The target was a DUF6705 family protein from Chryseobacterium, possibly a single domain of it.

Target sequence: MKNLFLIIVTLLSFSCKAQEYPLNTDPSEIPNNAYLKDMNNELDKYVGLWKGSWDGKTLYLQFKKIKHYLSVPGGTHSYYSDLIFGER

Starting minibinder sequence: DEEEEEVEITVEPLGGASGAAAAFIEAYMANLALYRRGRASKRNVRAARRRARASIAELIPDPDQARIVKRQLRLWLRRMGLIDDDDDQ

Structure prediction before any mutation:
């Protein structure tokens, strides 16, 4: 029952946000599966609409804050982080 | 063959965004421009990242905020598949 297993894993992941650290904490100093959280809204100043110009072209990006993004650097240490992402 | 490609990009906020964010947004858009052109080689991404880190150091005097911005750039590049953790050197 892959779907039931996936649902159970998802629910467990949602429940396991216990170890939260400030966004500016060095990732090498936190335990696996810890959360670098934007506790002081330090990312909010980057959220919004931006216009870029290059090579005679115009690009518009809406930057959003994404919460709890899973990062798995090197496959042996993982952590969650809030981040800024731009997309149209 | 060893020539680094540099994308010149100019950015402006359209609503509420801080001018202090410009260095991050320039770096983000420069790397995105390289990606959309099919020219996001390791050399080109590294060059754009190096320029962005210099701009961040110049434009963001608060070292804690500069570190946050540099980490955000790294996370974004990794999410886009443009770098991996071995490129943190």
């Amino acid at each position: 029952m892959k779907n039931l297993f996936l649902i159970i894993v998802t629910l467990l992941s949602f429940s396991c946000k216990a170890q939260e650290y400030p966004l500016n904490t060095d990732p090498s100093e936190i335990p696996n599966n810890a959360y670098l959280k934007d506790m002081n809204n330090e990312l909010d100043k980057y959220v919004g609409l931006w216009k870029g110009s290059w090579d005679g072209k115009t690009l518009y990006l809406q930057f959003k804050k994404i919460k709890h993004y899973l990062s798995v650097p090197g496959g042996t240490h993982s952590y969650y982080s809030d981040l800024i992402f731009g997309e149209r | 063959d060893e020539e680094e490609e540099e994308v010149e990009i100019t950015v402006e906020p359209l609503g509420g965004a801080s001018g202090a964010a410009a260095a991050f947004i320039e770096a983000y858009m420069a790397n995105l421009a390289l990606y959309r052109r099919g020219r996001a080689s390791k050399r080109n991404v590294r060059a754009a990242r190096r320029r962005a880190r210099a701009s961040i150091a110049e434009l963001i005097p608060d070292p804690d905020q500069a570190r946050i911005v540099k980490r955000q750039l790294r996370l974004w590049l990794r999410r886009m598949g443009l770098i991996d953790d071995d490129d943190d050197q």

Every structure and binding effect described here was predicted by computation, and none was measured.

The first trial made the binder replacements A21V, A33I and R67K. In the first helix, A21 had packed against target Y46 and W50 and A33 against target W54, while R67 in the third helix only grazed target N24. The variant was predicted to bind worse than the starting design. It gave no reliable bound structure, so the responsible replacement could not be identified.

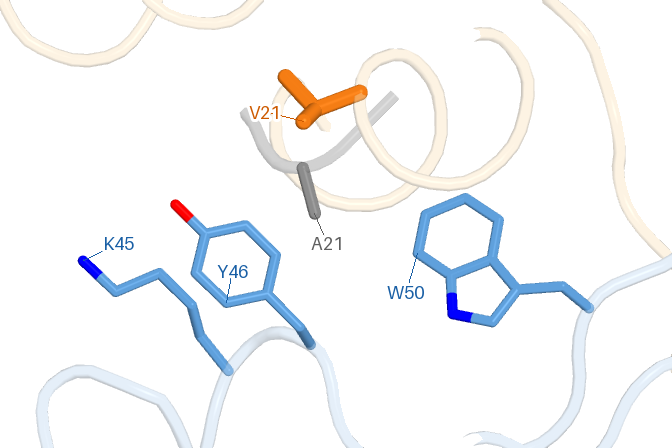
A21V near target K45, Y46 and W50, overlaid on the earlier pose, with the old side chain gray, the new one orange and target residues blue. Dashes in these pictures mark polar contacts in a single prediction; only those that persist from model to model count as bonds in the text.

The second trial combined I25A, A33I and S55A. I25 had rested on target W50 and F63, A33 had met target W54, and S55 had no lasting contact. The set was predicted to reduce affinity. Again the pose was uncertain, leaving the loss unexplained.

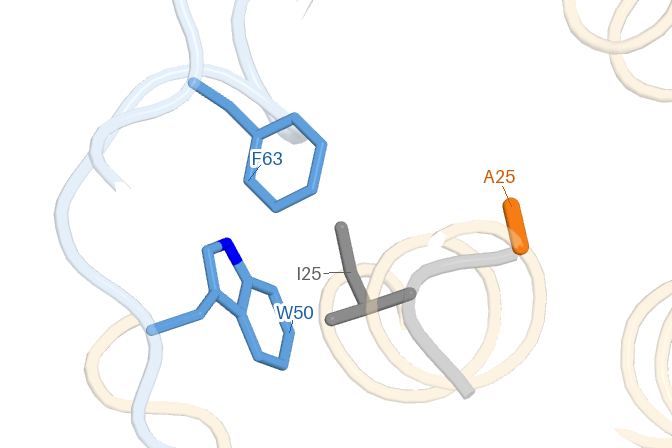
I25A near target W50 and F63, overlaid on the earlier pose.

The third trial introduced V7I, L14V, A17G and A33I. V7 had brushed target W54, which A33 also touched, and A17 had lain against target W50. L14 had hydrogen-bonded through its backbone to target L49 and packed against L49, K51 and Y60. The variant was expected to bind less strongly than the starting design, and it yielded no trustworthy contacts to interpret.

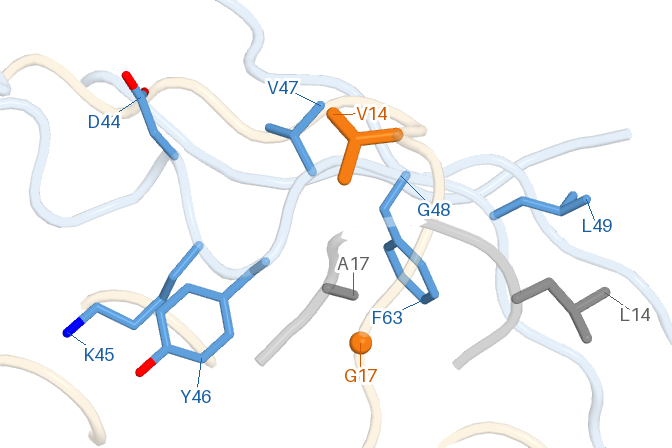
L14V and A17G near target residues D44 to L49 and F63, overlaid on the earlier pose.

Next came I9V, A22G, I25K and M80Q. I9 had packed against target W54 and I25 against target W50 and F63; A22 scarcely reached target W50, and M80 had no steady partner. The predicted consequence was weakened binding. No dependable pose emerged, although burying a charged lysine among aromatic rings was a plausible cost.

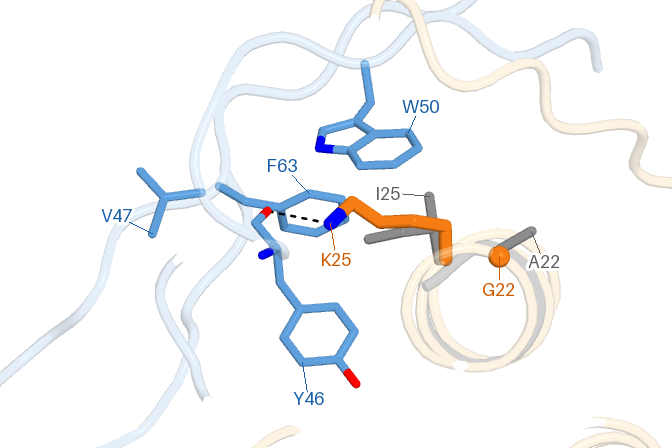
I25K and A22G near target Y46, V47, W50 and F63.

The fifth trial made T10E, L14V, A17G and R36D. The binder's T10 and L14 had formed backbone hydrogen bonds with target S53 and L49, with L14 also touching L49, K51 and Y60. A17 had contacted target W50, and R36 had grazed target L59. This variant was predicted to bind better and became the best design so far.

E10 and V14 kept their backbone bonds, although V14 lost target Y60 and binder R78 lost its hydrogen bond to target S71. G17 gained a backbone bond to target V47, and D36 formed a salt bridge with target R88. Exchanging a positive charge for a negative one beside that arginine probably helped, but no replacement was tested alone.

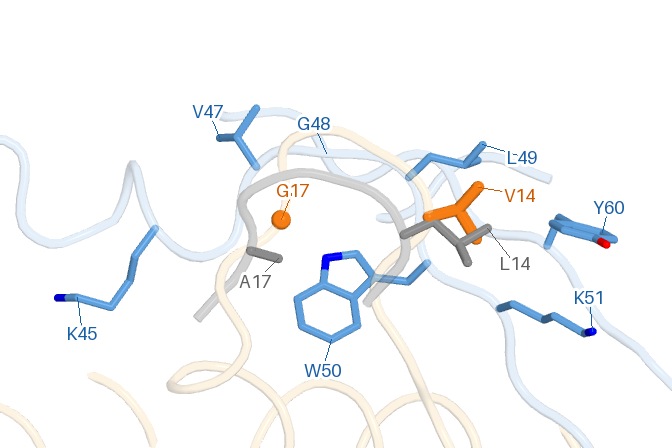
L14V and A17G near target K45, V47 to K51, and Y60.

E8D then shortened a loop residue that had only skimmed target S53 and W54. The replacement was predicted to be roughly neutral for affinity and was not kept. D8 was equally peripheral, suggesting that side-chain length mattered little there.

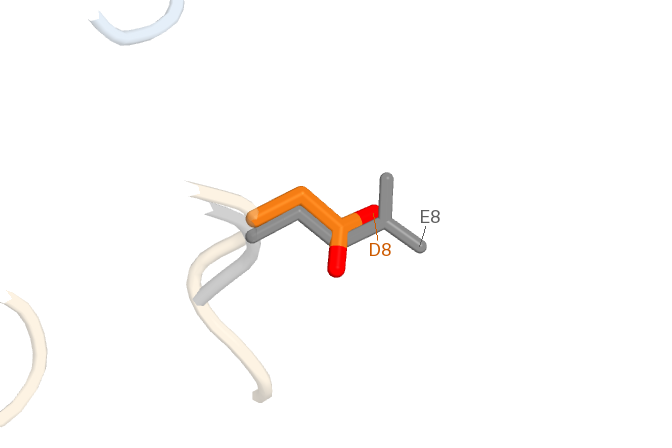
E8D, with no target residue close enough to be drawn.

The seventh trial combined V14W, R67S and Q72Y. V14 had paired with the backbone of target L49 and touched L49 and K51, and R67 had brushed target N24. Q72 had packed against target L43 and L83 and hydrogen-bonded to the I84 backbone. The variant was expected to bind far less strongly than the best design so far. Its pose was unreliable, but large rings may have fitted poorly where valine and glutamine had made close backbone bonds.

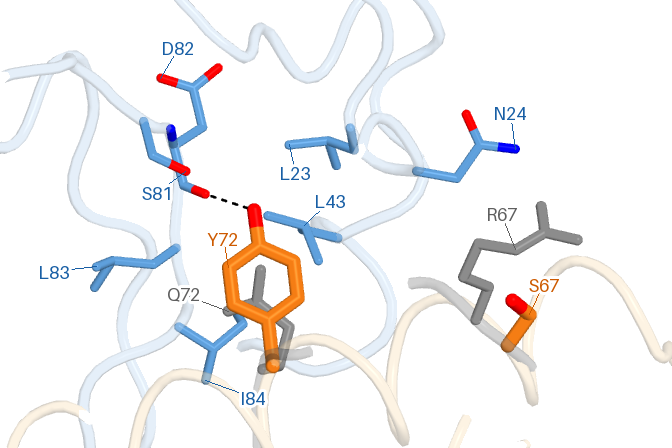
Q72Y and R67S near target L23, N24, L43 and S81 to I84.

A21W was tried alone, at the alanine lying against target Y46 and W50. The computed consequence was weakened binding. W21 touched target K45 and Y46 but not W50. Elsewhere, binder F24 lost target I84, and binder D64 lost a hydrogen bond to target N24. The bulky ring probably kept the helix from seating closely.

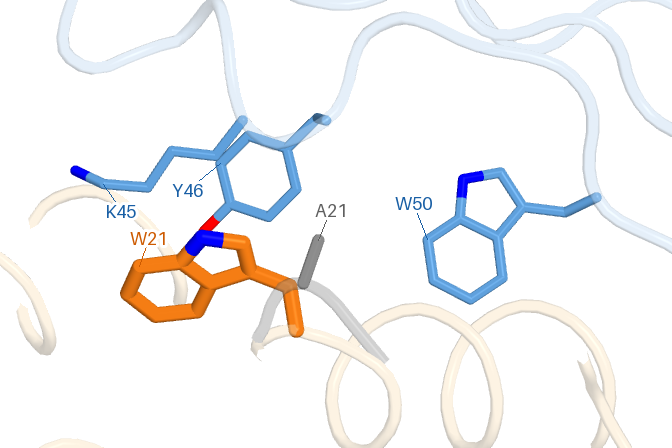
A21W near target K45, Y46 and W50.

The ninth trial made A21V, Y28H and V69S. A21 and V69 had both touched target Y46, and A21 also W50. Y28 had packed against target L61 and F63 and hydrogen-bonded to the G86 backbone. The variant was predicted to bind far worse, with no credible pose. Crowding at binder position 21 and reduced hydrophobic packing at 28 and 69 were possible causes.

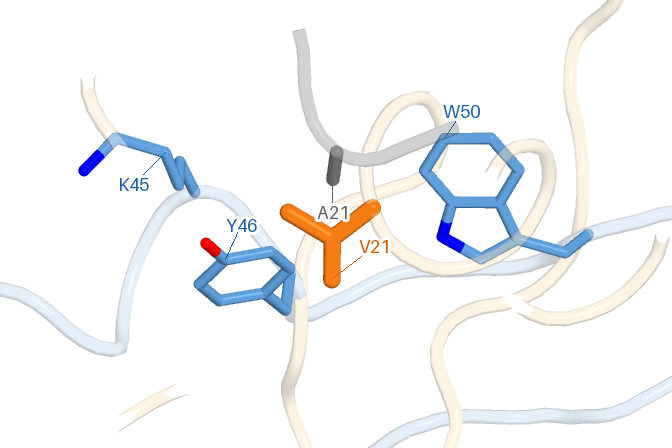
A21V near target K45, Y46 and W50, overlaid on the earlier pose.

R79K altered a third-helix residue that had rested on target F85. It was predicted to be about affinity-neutral and was not adopted. K79 packed against target Y69 and F85, and binder W76 gained contact with F85. Either long, basic side chain could apparently lie along this aromatic surface.

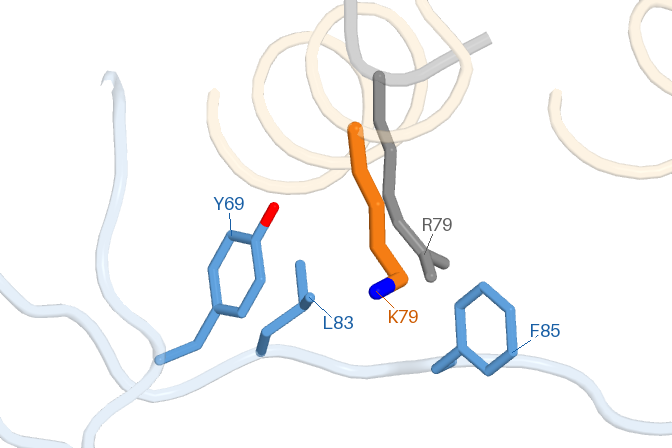
R79K near target Y69, L83 and F85.

The eleventh trial introduced E12W, A21L, I25L and Q65E. E12 had paired with the backbone of target K51, and Q65 had hydrogen-bonded to target Y46. A21 had touched target Y46 and W50, and I25 target W50 and F63. The variant was expected to bind less strongly than the best design so far.

The replaced positions kept their contacts. W12 added packing on target K51, L21 reached target K45, and E65 formed a salt bridge with that lysine. However, binder M29 shifted from target W50 and K51 toward L59, and D64 again lost its bond to target N24. The result resembled that of A21W, suggesting crowding at position 21 without isolating it.

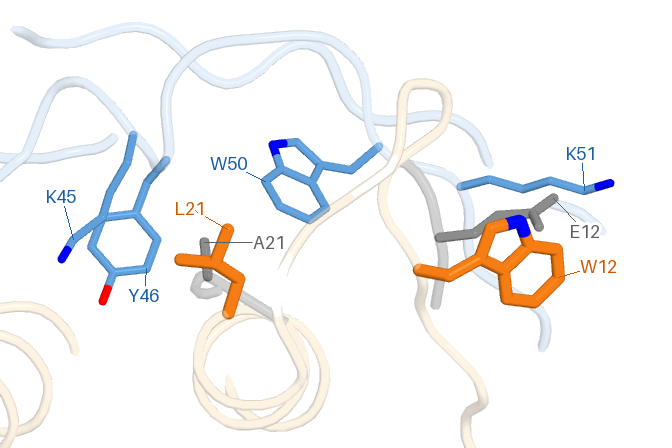
A21L and E12W near target K45, Y46, W50 and K51.

I9S, F24Y, V69F and R71F followed. I9 had touched target G52 and W54, F24 target Y46 and I84, and V69 target Y46. R71 had hydrogen-bonded to the backbone of target L23 and T25 and packed against P27. The predicted consequence was greatly weakened binding. The pose was too uncertain to show why, although phenylalanine could not have supplied the arginine's hydrogen bonds.

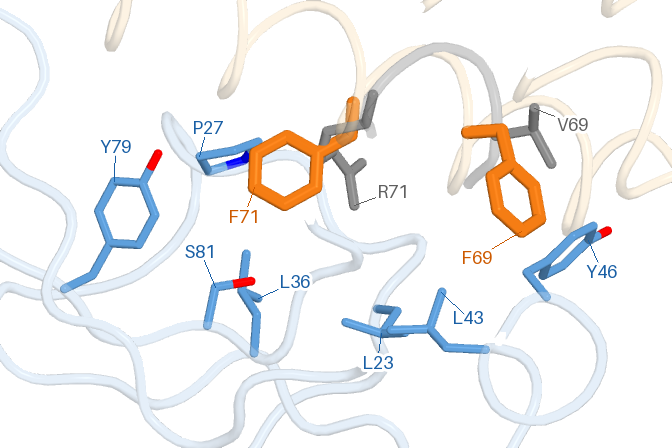
R71F and V69F near target L23, P27, L36, L43, Y46, Y79 and S81.

The thirteenth trial made S18D, R37A and D85E. S18 had packed against target K45 and bonded to its backbone, R37 had grazed target W54 and D55, and D85 had hydrogen-bonded to the target G74 backbone. The variant was predicted to bind about as well and was set aside. D18 kept only the packing, A37 had no steady contact, and E85 merely brushed target V72 to G74. The lost interactions may have contributed little.

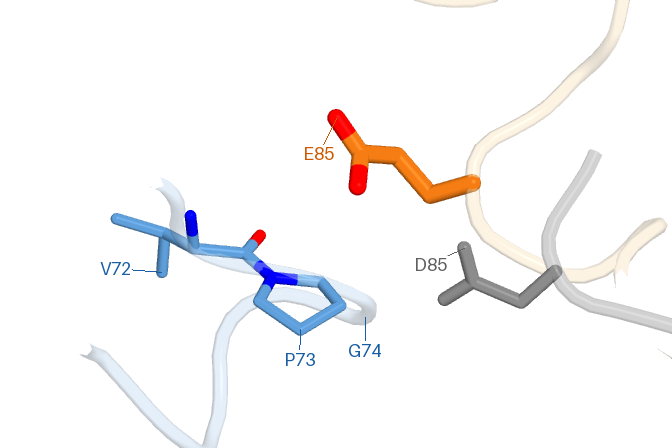
D85E near target V72, P73 and G74.

The next trial combined I9V, S18D and A33I. I9 had touched target G52 and W54, S18 target K45, and A33 target W54. The set was predicted to enhance affinity and was carried forward.

V9 retained only target G52, while D18 kept both its packing and its backbone bond with target K45. I33 packed against target W54, perhaps covering the ring more fully than alanine had. Binder M29, R78 and R79 gained contacts with target L59, P73 and Y69, respectively. Because A33I had also appeared in poorer variants and S18D in a neutral one, the credit belonged to the combination.

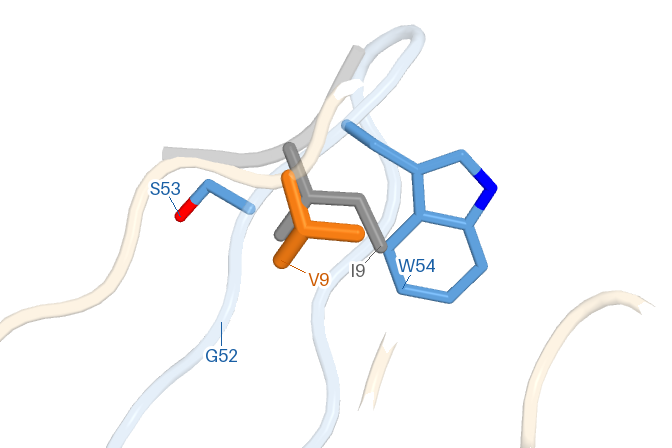
I9V near target G52, S53 and W54.

The fifteenth trial made E10S, F24S and Y28L. E10 had paired with the backbone of target S53. F24 had packed against target Y46, F63 and I84, and Y28 against target L61, F63 and G86, with a hydrogen bond to the G86 backbone. The variant was expected to bind far less strongly than the best design so far. S10 preserved the pairing, but S24 had no steady contact and L28 retained only target F63. Removing both rings probably left the hydrophobic center of the interface underfilled.

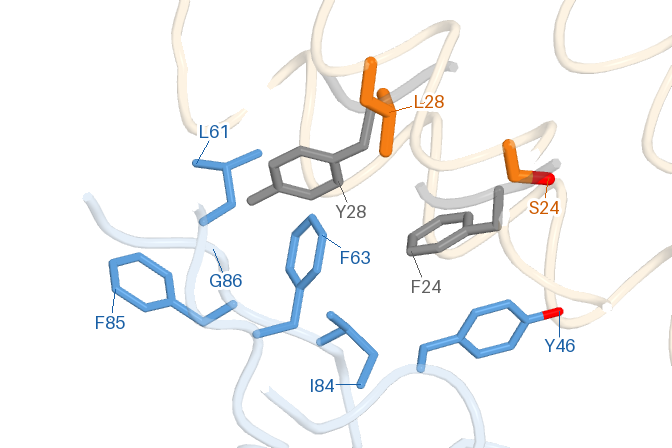
Y28L and F24S near target Y46, L61, F63 and I84 to G86.

I25A was then tried alone, trimming the side chain that lay against target W50 and F63. The predicted consequence was strengthened binding, and the replacement was kept.

A25 still touched both rings. Binder A20 and A22 gained packing on target Y46 and W50, and E12 formed a salt bridge with target K51. In exchange, binder V14 lost target K51, and G15 and G17 lost backbone bonds to target L49 and V47. The smaller side chain probably let the helix settle closer. Its failure in the second trial may have reflected the accompanying replacements or the different background.

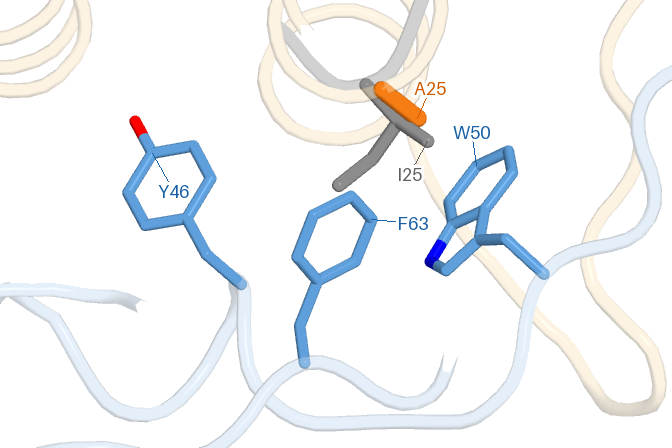
I25A near target Y46, W50 and F63.

This variant was the best overall, carrying I9V, T10E, L14V, A17G, S18D, I25A, A33I and R36D. It had a confidently modelled interface and was predicted to bind far better than the starting design.

Final sequence: DEEEEEVEVEVEPVGGGDGAAAAFAEAYMANLILYDRGRASKRNVRAARRRARASIAELIPDPDQARIVKRQLRLWLRRMGLIDDDDDQ

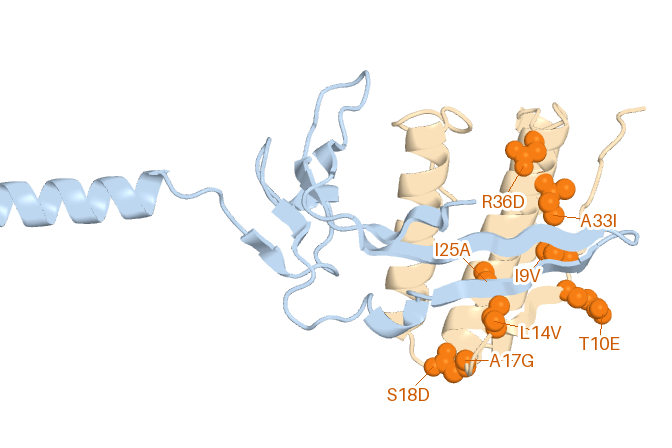
The final complex, with the target pale blue, the binder pale orange and side chains that differ from the start as orange spheres.

For this target, the predictions favored a binder whose positions 10, 12 and 14 paired through the backbone with target S53, K51 and L49, beside a closely seated helix. That helix did best with alanine at 21 and 25 against target Y46, W50 and F63, and with aromatic F24 and Y28 over target F63, I84 and L61. Hydrophobic M29 and I33 near target W50 and W54, and acidic D36 opposite target R88, were also present, although their separate contributions were untested. In the binder's third helix, the favored designs retained V69 against target Y46, R71 and Q72 as hydrogen-bond partners for the target backbone, and a long basic residue at 79 along target F85.

The predictions most directly argued against bulk at binder position 21. With less certainty, because the replacements came in groups, they also disfavored lysine at 25, loss of the rings at 24 and 28, and aromatic side chains at 14, 69, 71 and 72.